A surface that mixes exposed hydrocarbon with charged side chains poses a chemical problem: a binder has to cover the greasy parts without stranding a polar group away from water or a partner. Here that surface is formed by helices and loops of an SCP2 domain-containing protein from Actinomycetota, and the binder is a 112-residue nanobody. All structures and effects on binding below are computed predictions, with no experimental measurement behind them.

Target sequence: MSNPDSRTAVETALKHLLEQVPALKPLKLIAAAEVHGGRDTQLVRIEMPGPKVTKELAPDARVTLDIRRDVLNDLVDADIQSWVRAWNTGRFKATGVDQYLKLIGQVVGKTAERARQHQGAKYKH

Starting nanobody: EVQLVESGGGLVQAGGSLRLSCVASGIDVSKYLIAWYRQPPGNERDWVATILGDIIDYADSVKGRFTVSRDNAKNTLYLQMNSLEPEDTATYYCWDLDNNIWGQGTLVTVSS

Co-folded model of the target and the binder:
């Protein structure tokens, strides 16, 4: 199968992340992704819930993800821990309305911590 | 314990108004995303409005008719519903994203 376009990669990544962070599924949010590949930037509009992911401008986006295509490829099927590590090591950026950025980061972080505790079976009582 | 309690629902004729309340305990409504959703009979929950800090967003179907406000001293979120239509008939819920907690809901019935 040939490499999917950036819209498809973003859609796949988002659906995979929403299964890992079900608290975000009801969230109403318009977001944008700017996916950089070589000299091109592909713009993706994200409408949550759904999600609906299209090749459109999103001037009403509250949050914008700025990510290289190779990083997106690494993360498309990744677990939440990989996304958190990529964020913490600066492999992508998120900009926009600070309140949304902080809230999403808080929810994702709590979910990642819960998932790590589940994987650490030796901590069971 | 985080708890959200909706109230103010009832029966109203088309064109009428109602004000719903969502009283929160265990969270600070000024710091968390709280949203109104509604579930029409036999259907899934639909988004109505969001408040997060100073940001308020509305579904297209309610813009201009519904207004969200917050009273931080009472830790309460309000939904003022004007120009009600039969299609607004639903159980109305408030939702706190951070804890993924829903209220029990308050029923609004809009008759012709």
């Amino acid at each position: 199968m040939s490499n999917p376009d950036s819209r498809t990669a973003v859609e796949t990544a988002l659906k995979h992340l929403l299964e890992q962070v079900p608290a975000l599924k009801p969230l109403k949010l318009i977001a944008a992704a700017e996916v950089h590949g070589g000299r091109d930037t592909q713009l993706v509009r994200i409408e949550m819930p759904g999600p609906k992911v299209t090749k459109e401008l999103a001037p009403d986006a509250r949050v914008t993800l700025d990510i290289r295509r190779d990083v997106l490829n690494d993360l498309v099927d990744a677990d939440i821990q990989s996304w958190v590590r990529a964020w913490n090591t600066g492999r992508f950026k998120a900009t926009g309305v600070d309140q949304y950025l902080k809230l999403i980061g808080q929810v994702v972080g709590k979910t990642a911590e819960r998932a790590r505790q589940h994987q650490g079976a030796k901590y069971k009582h | 314990e985080v708890q959200l309690v909706e109230s103010g629902g009832g029966l109203v004729q088309a064109g009428g108004s109602l004000r719903l309340s969502c009283v929160a305990s265990g969270i600070d409504v000024s710091k968390y995303l709280i949203a109104w959703y509604r579930q029409p009979p036999g259907n899934e929950r639909d988004w109505v409005a969001t408040i997060l800090g100073d940001i308020i967003d509305y579904a297209d179907s309610v813009k201009g008719r519904f207004t969200v406000s917050r009273d931080n001293a009472k830790n309460t979120l309000y939904l003022q519903m004007n120009s009600l239509e039969p299609e607004d008939t639903a159980t109305y819920y408030c939702w706190d994203l951070d804890n993924n907690i829903w209220g029990q809901g308050t029923l609004v019935t809009v008759s012709s």

Residues are numbered sequentially along each chain, not by an antibody scheme, and every change is to the nanobody. In the starting model, its CDR1 and CDR2 lie against the target helix around Y100, while its framework residues Y37, W47 and W102 meet the target loop at P26 and K28. CDR3 reaches from that loop to target K110. Each trial is compared with the parent sequence, meaning the best design so far.

Trial 1 makes L97F/D98Y in CDR3. L97 rests on target L24, L27, L103 and V107, while D98 hydrogen-bonds to target Q106 and holds K110 through a salt bridge and a backbone hydrogen bond. The pair is predicted to weaken binding greatly and is dropped. No reliable pose emerges, so neither the added bulk nor the lost charge can be singled out.

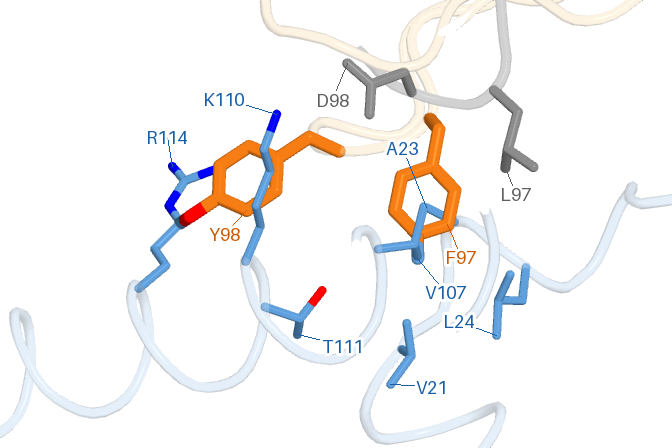
L97F/D98Y near target L24, V107 and K110, with old side chains in gray, new ones in orange and target residues in blue. These views use one predicted model apiece and draw its polar contacts as dashes; a bond that most other predictions lack is treated as absent in the text.

Trial 2 combines L97F with N99D. L97 sits in the same hydrophobic patch, and its CDR3 neighbor N99 only grazes target K110. The result is computed to be strongly favorable, and this becomes the parent sequence. F97 keeps the leucine's partners and adds target A23 and I104, D99 forms a salt bridge with K110, and nanobody Y32 now meets target L103. The ring probably fills the patch better while the acid complements the lysine, though their shares cannot be separated.

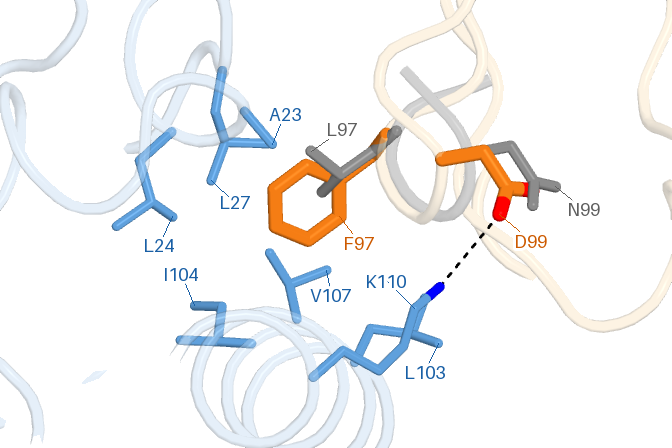
L97F/N99D with target A23, L24, L27, L103, I104, V107 and K110.

Trial 3 tests W95F/N100I in CDR3, where W95 lies against target P26 and L27, and N100 against A23. Binding is predicted to be much weaker, and the parent sequence stays. The model finds no dependable placement. A smaller ring may cover the target loop less well, but the isoleucine could equally be responsible.

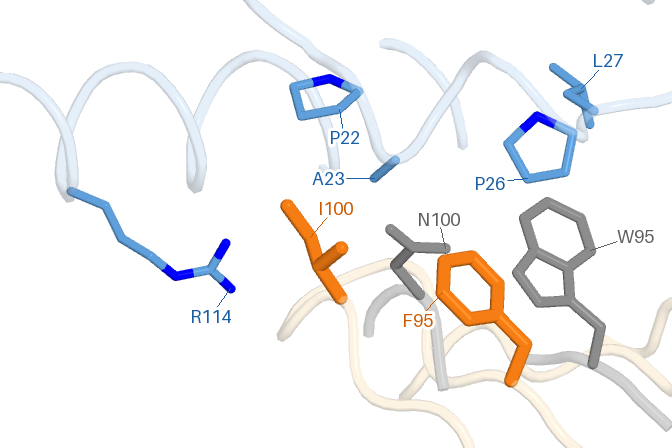
W95F/N100I beside target A23, P26 and L27.

In trial 4, D57E/D99N alters the salt bridges from CDR2 D57 to target R62 and from D99 to target K110. The changes are computed to be very unfavorable and are discarded. With no trustworthy pose, the explanation is tentative: one acid grows by a methylene and the other is neutralized, which could disturb both pairings at once.

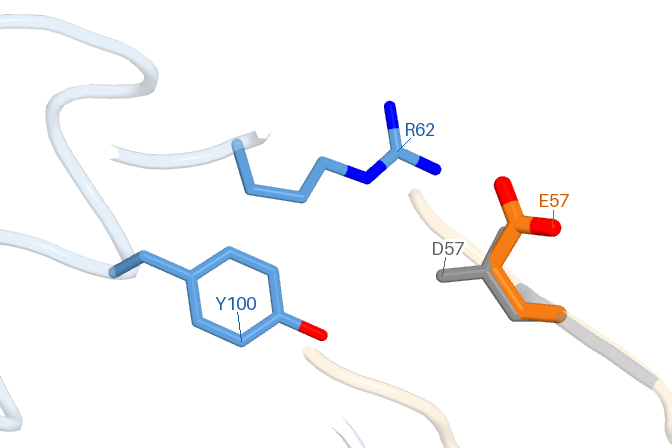
D57E overlaid on the parent pose, near target R62 and Y100.

Trial 5 is F97Y/N100K. F97 occupies the hydrophobic patch, and N100 touches target A23. A large loss of binding is predicted, so neither change is kept. The complex cannot be modelled with confidence. A hydroxyl would be costly to bury among aliphatic side chains, and the lysine adds positive charge near a basic stretch of the target; either could contribute.

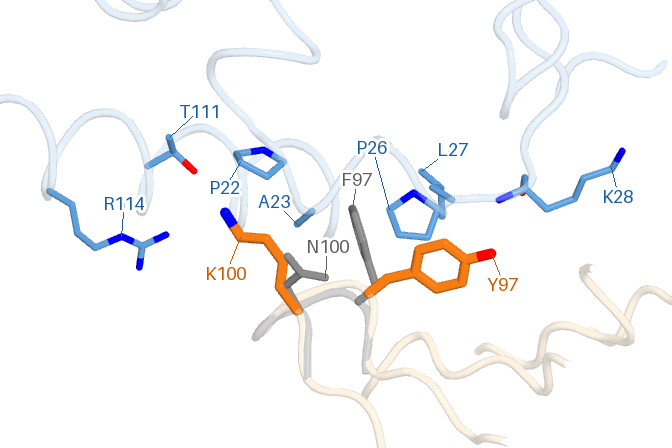
F97Y/N100K overlaid on the parent pose, near target A23, P26 and L27.

Trial 6 introduces W95Y/D99P, replacing the indole on target P26 and L27 and the acid paired with K110. This is predicted to weaken binding sharply and is set aside. Y95 keeps P26 and hydrogen-bonds to the backbone of A23 but gives up L27, and P99 has no lasting contact. Elsewhere, nanobody L33 trades target L27 and Y100 for L103, Y32 leaves L103, D57 hydrogen-bonds to Y100, and D98 leans on K110. The new contacts apparently do not repay the lost packing and salt bridge.

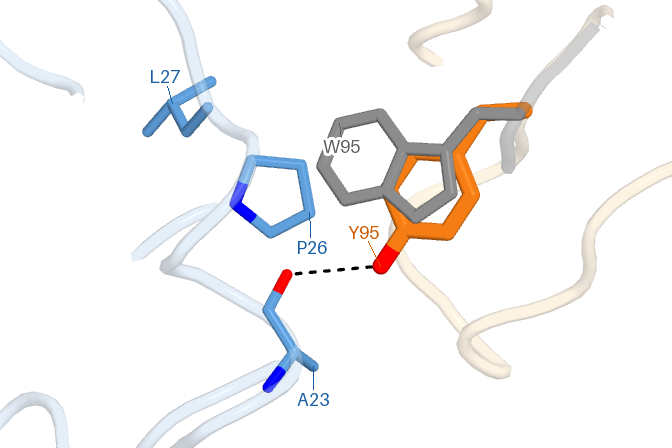
W95Y with target A23, P26 and L27.

Trial 7 makes D98Y/D99E. Both aspartates pair with target K110, and D98 also hydrogen-bonds to Q106. The combination is predicted to strengthen binding and becomes the parent sequence. Y98 packs against V107 and K110 and keeps the backbone hydrogen bond, while E99 maintains a salt bridge. A plausible reading is that one acid suffices for the lysine, freeing position 98 to cover nonpolar surface. This design differs from that of trial 1 only in having glutamate rather than asparagine at 99, so that position matters in this setting.

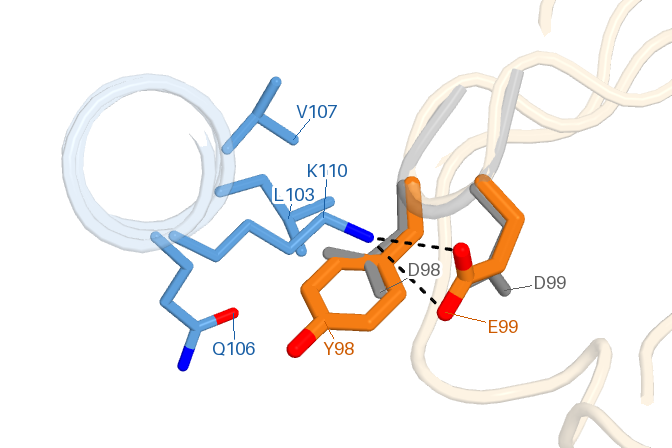
D98Y/D99E with target L103, Q106, V107 and K110.

Trial 8 tries F97W/E99K, at the ring in the hydrophobic patch and the acid facing target K110. The computed effect is strongly unfavorable, and the parent sequence stands. No credible pose results. Tryptophan may be too large for the space, and a lysine would be expected to repel K110.

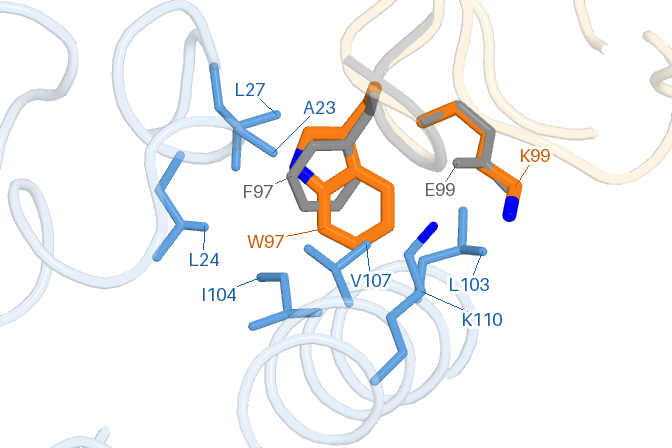
F97W/E99K overlaid on the parent pose, near target L24, L27, L103, V107 and K110.

Trial 9, L33F/L52W, enlarges CDR1 L33, which touches target L27 and Y100, and CDR2 L52, which touches target Q99 and Y100. Predicted binding falls steeply, and the pair is dropped. Both rings keep the old partners and reach L103, while nanobody Y32 loses it. Crowding is possible, but the contacts alone do not explain so large a loss.

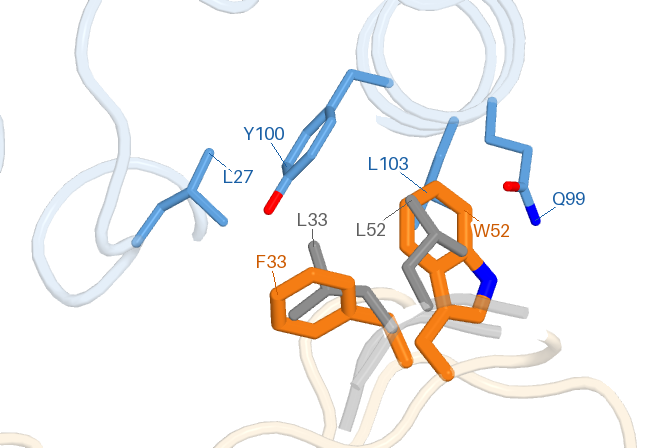
L33F/L52W with target L27, Q99, Y100 and L103.

Trial 10 pairs L52T with E99Q. L52 lies on target Q99 and Y100, and E99 is bridged to K110. Binding is predicted to be essentially unchanged, so the parent sequence is retained. T52 keeps both partners and adds a hydrogen bond to target Q99, while the nanobody's new glutamine only brushes K110. The hydrogen bond may offset the lost bridge, or the bridge may be worth little here; either way, a charge at 99 is not indispensable.

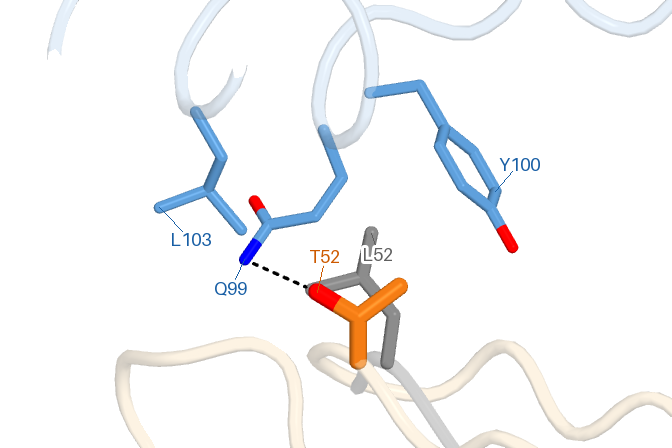
L52T with target Q99, Y100 and L103.

In trial 11, F97L/Y98D restores the starting residues in place of the ring in the patch and the ring against target V107 and K110. The reversion is computed to be highly unfavorable and is not kept. L97 holds only V107, and D98 regains its salt bridge to K110 without the tyrosine's packing. This suggests that extra charge pairing cannot replace nonpolar coverage here.

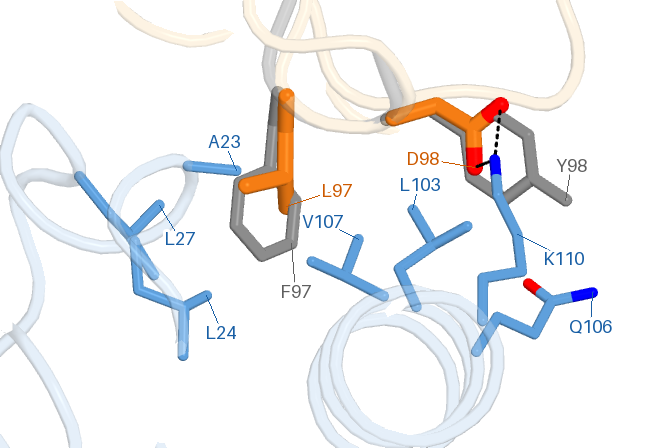
F97L/Y98D with target L24, L27, L103, Q106, V107 and K110.

Trial 12 makes K31L/F97L. K31 in CDR1 has no persistent target contact, whereas F97 spans the patch. These changes are predicted to weaken binding substantially and are discarded. L31 finds no partner, L97 again retains only target V107, the nanobody shifts, and Y98 stops packing against K110. The smaller residue at 97 is the likelier cause, although an indirect effect of L31 is not excluded.

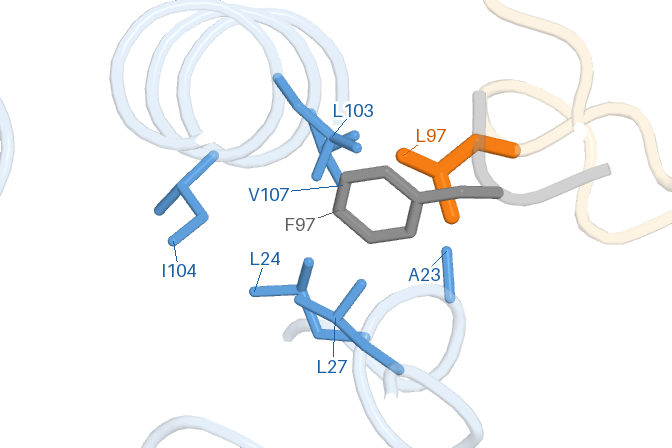
F97L with target A23, L24, L27, L103, I104 and V107.

Trial 13 tests I34M/D57E. I34 in CDR1 makes no regular contact with the target, and D57 pairs with target R62. The prediction is a severe weakening of binding, leaving the parent sequence in place. No pose is well defined. D57E has now appeared in both this trial and trial 4, hinting that the acid's length matters, but methionine might also disturb the nanobody's own packing.

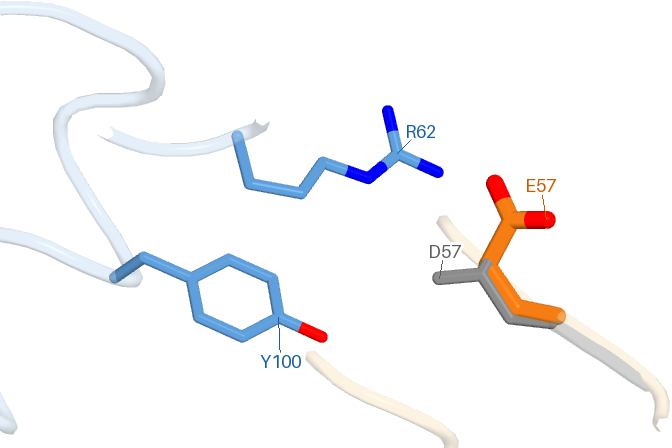
D57E overlaid on the parent pose, beside target R62 and Y100.

Trial 14 is I55V/F97H. I55 in CDR2 rests on target Y100, and F97 on the aliphatic patch. The pair is computed to be very unfavorable and is dropped. The binding geometry is uncertain, but a polar imidazole is probably a poor match for that patch, and valine offers less surface to Y100.

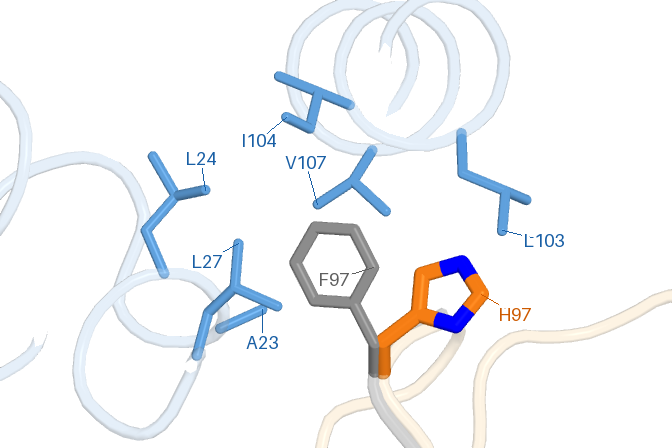
F97H overlaid on the parent pose, among target L24, L27, L103, I104 and V107.

Trial 15, L52F/F97L, exchanges the leucine on target Q99 and Y100 with the phenylalanine in the patch. Little difference in binding is predicted, and the parent sequence stays. F52 keeps its site and adds target L103 and a backbone hydrogen bond to Q99, which nanobody I55 now also touches. L97 holds L27, L103 and V107, more than in trials 11 and 12. Better CDR2 packing may therefore compensate for the smaller side chain at 97.

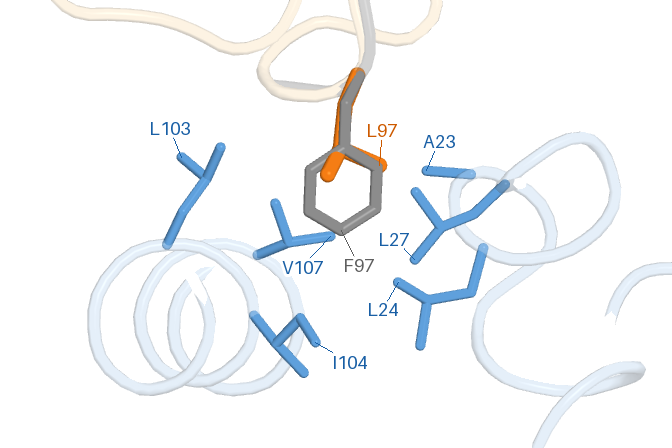
F97L among target A23, L24, L27, L103, I104 and V107.

Trial 16 makes I55V/Y98H, where I55 contacts target Y100 and Y98 covers V107 and K110. This is predicted to weaken binding and is not adopted. V55 leaves Y100 and only skims R62. H98 keeps the backbone hydrogen bond and adds another to K110, but loses the packing. Both positions give up nonpolar contact, which the added hydrogen bond seemingly cannot make good.

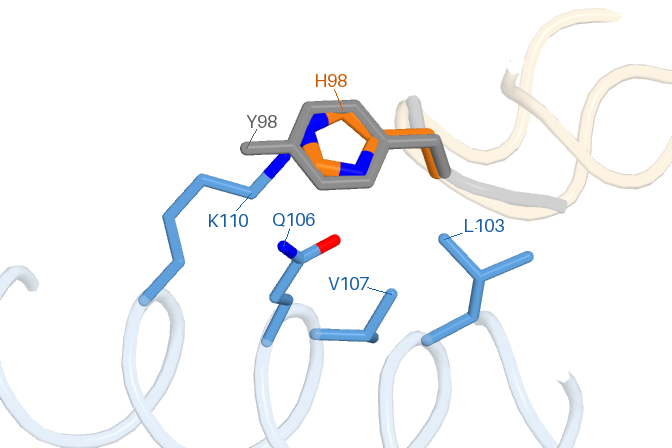
Y98H with target L103, Q106, V107 and K110.

Trial 17 introduces L33W/F97R, replacing the leucine against target L27 and Y100 and the ring in the patch. The computed outcome is strongly unfavorable, and neither change is carried forward. No convincing pose is obtained. Burying a charged guanidinium among aliphatic residues should be expensive, and tryptophan may overfill position 33.

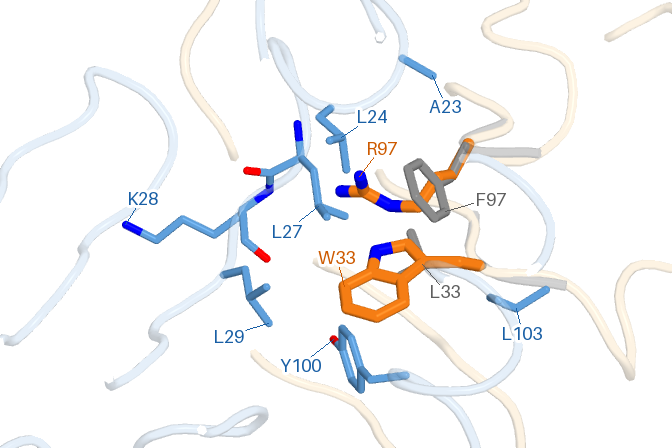
L33W/F97R overlaid on the parent pose, near target L24, L27, Y100 and L103.

The best design is the one from trial 7, carrying L97F/D98Y/N99E relative to the start. Its interface is modelled with confidence, and it is predicted to bind much more strongly than the starting nanobody.

Final nanobody: EVQLVESGGGLVQAGGSLRLSCVASGIDVSKYLIAWYRQPPGNERDWVATILGDIIDYADSVKGRFTVSRDNAKNTLYLQMNSLEPEDTATYYCWDFYENIWGQGTLVTVSS

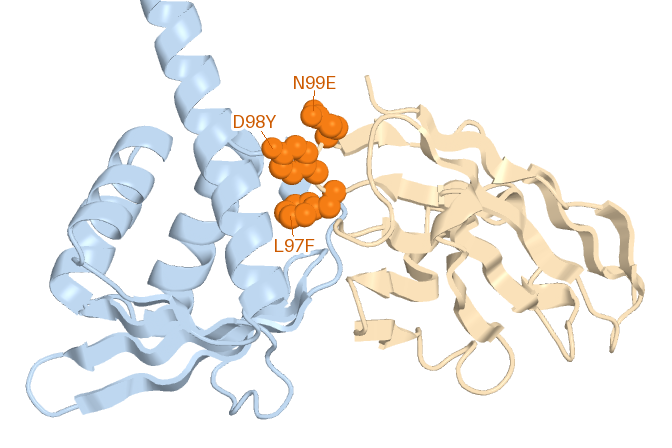
The whole final complex, with the target in pale blue, the nanobody in pale orange and side chains that differ from the start as orange spheres.

The predictions favor a hydrophobic center supplied by CDR3. Phenylalanine at nanobody position 97 best covers target A23, L24, L27, L103, I104 and V107, with leucine keeping pace only alongside F52. Tyrosine at 98 suits target V107 and K110, provided its neighbor is suitable: glutamate at 99 pairs with K110, and glutamine is tolerated together with T52. Around this center, the favored design keeps W95, Y37 and W102 on target P26, W47 on K28, N100 on A23, Y32 on L103, L33 and I55 on Y100, and the short acid D57 at R62. Position 52 appears more flexible, accepting leucine, threonine or phenylalanine in the combinations tried.

The predictions disfavor designs with polar, charged or oversized residues at 97, smaller rings at 95, aromatics at 33, valine at 55, glutamate at 57, isoleucine or lysine at 100, and lysine or proline at 99. Each of these was tried alongside another change, so they are cautions about combinations more than verdicts on single residues.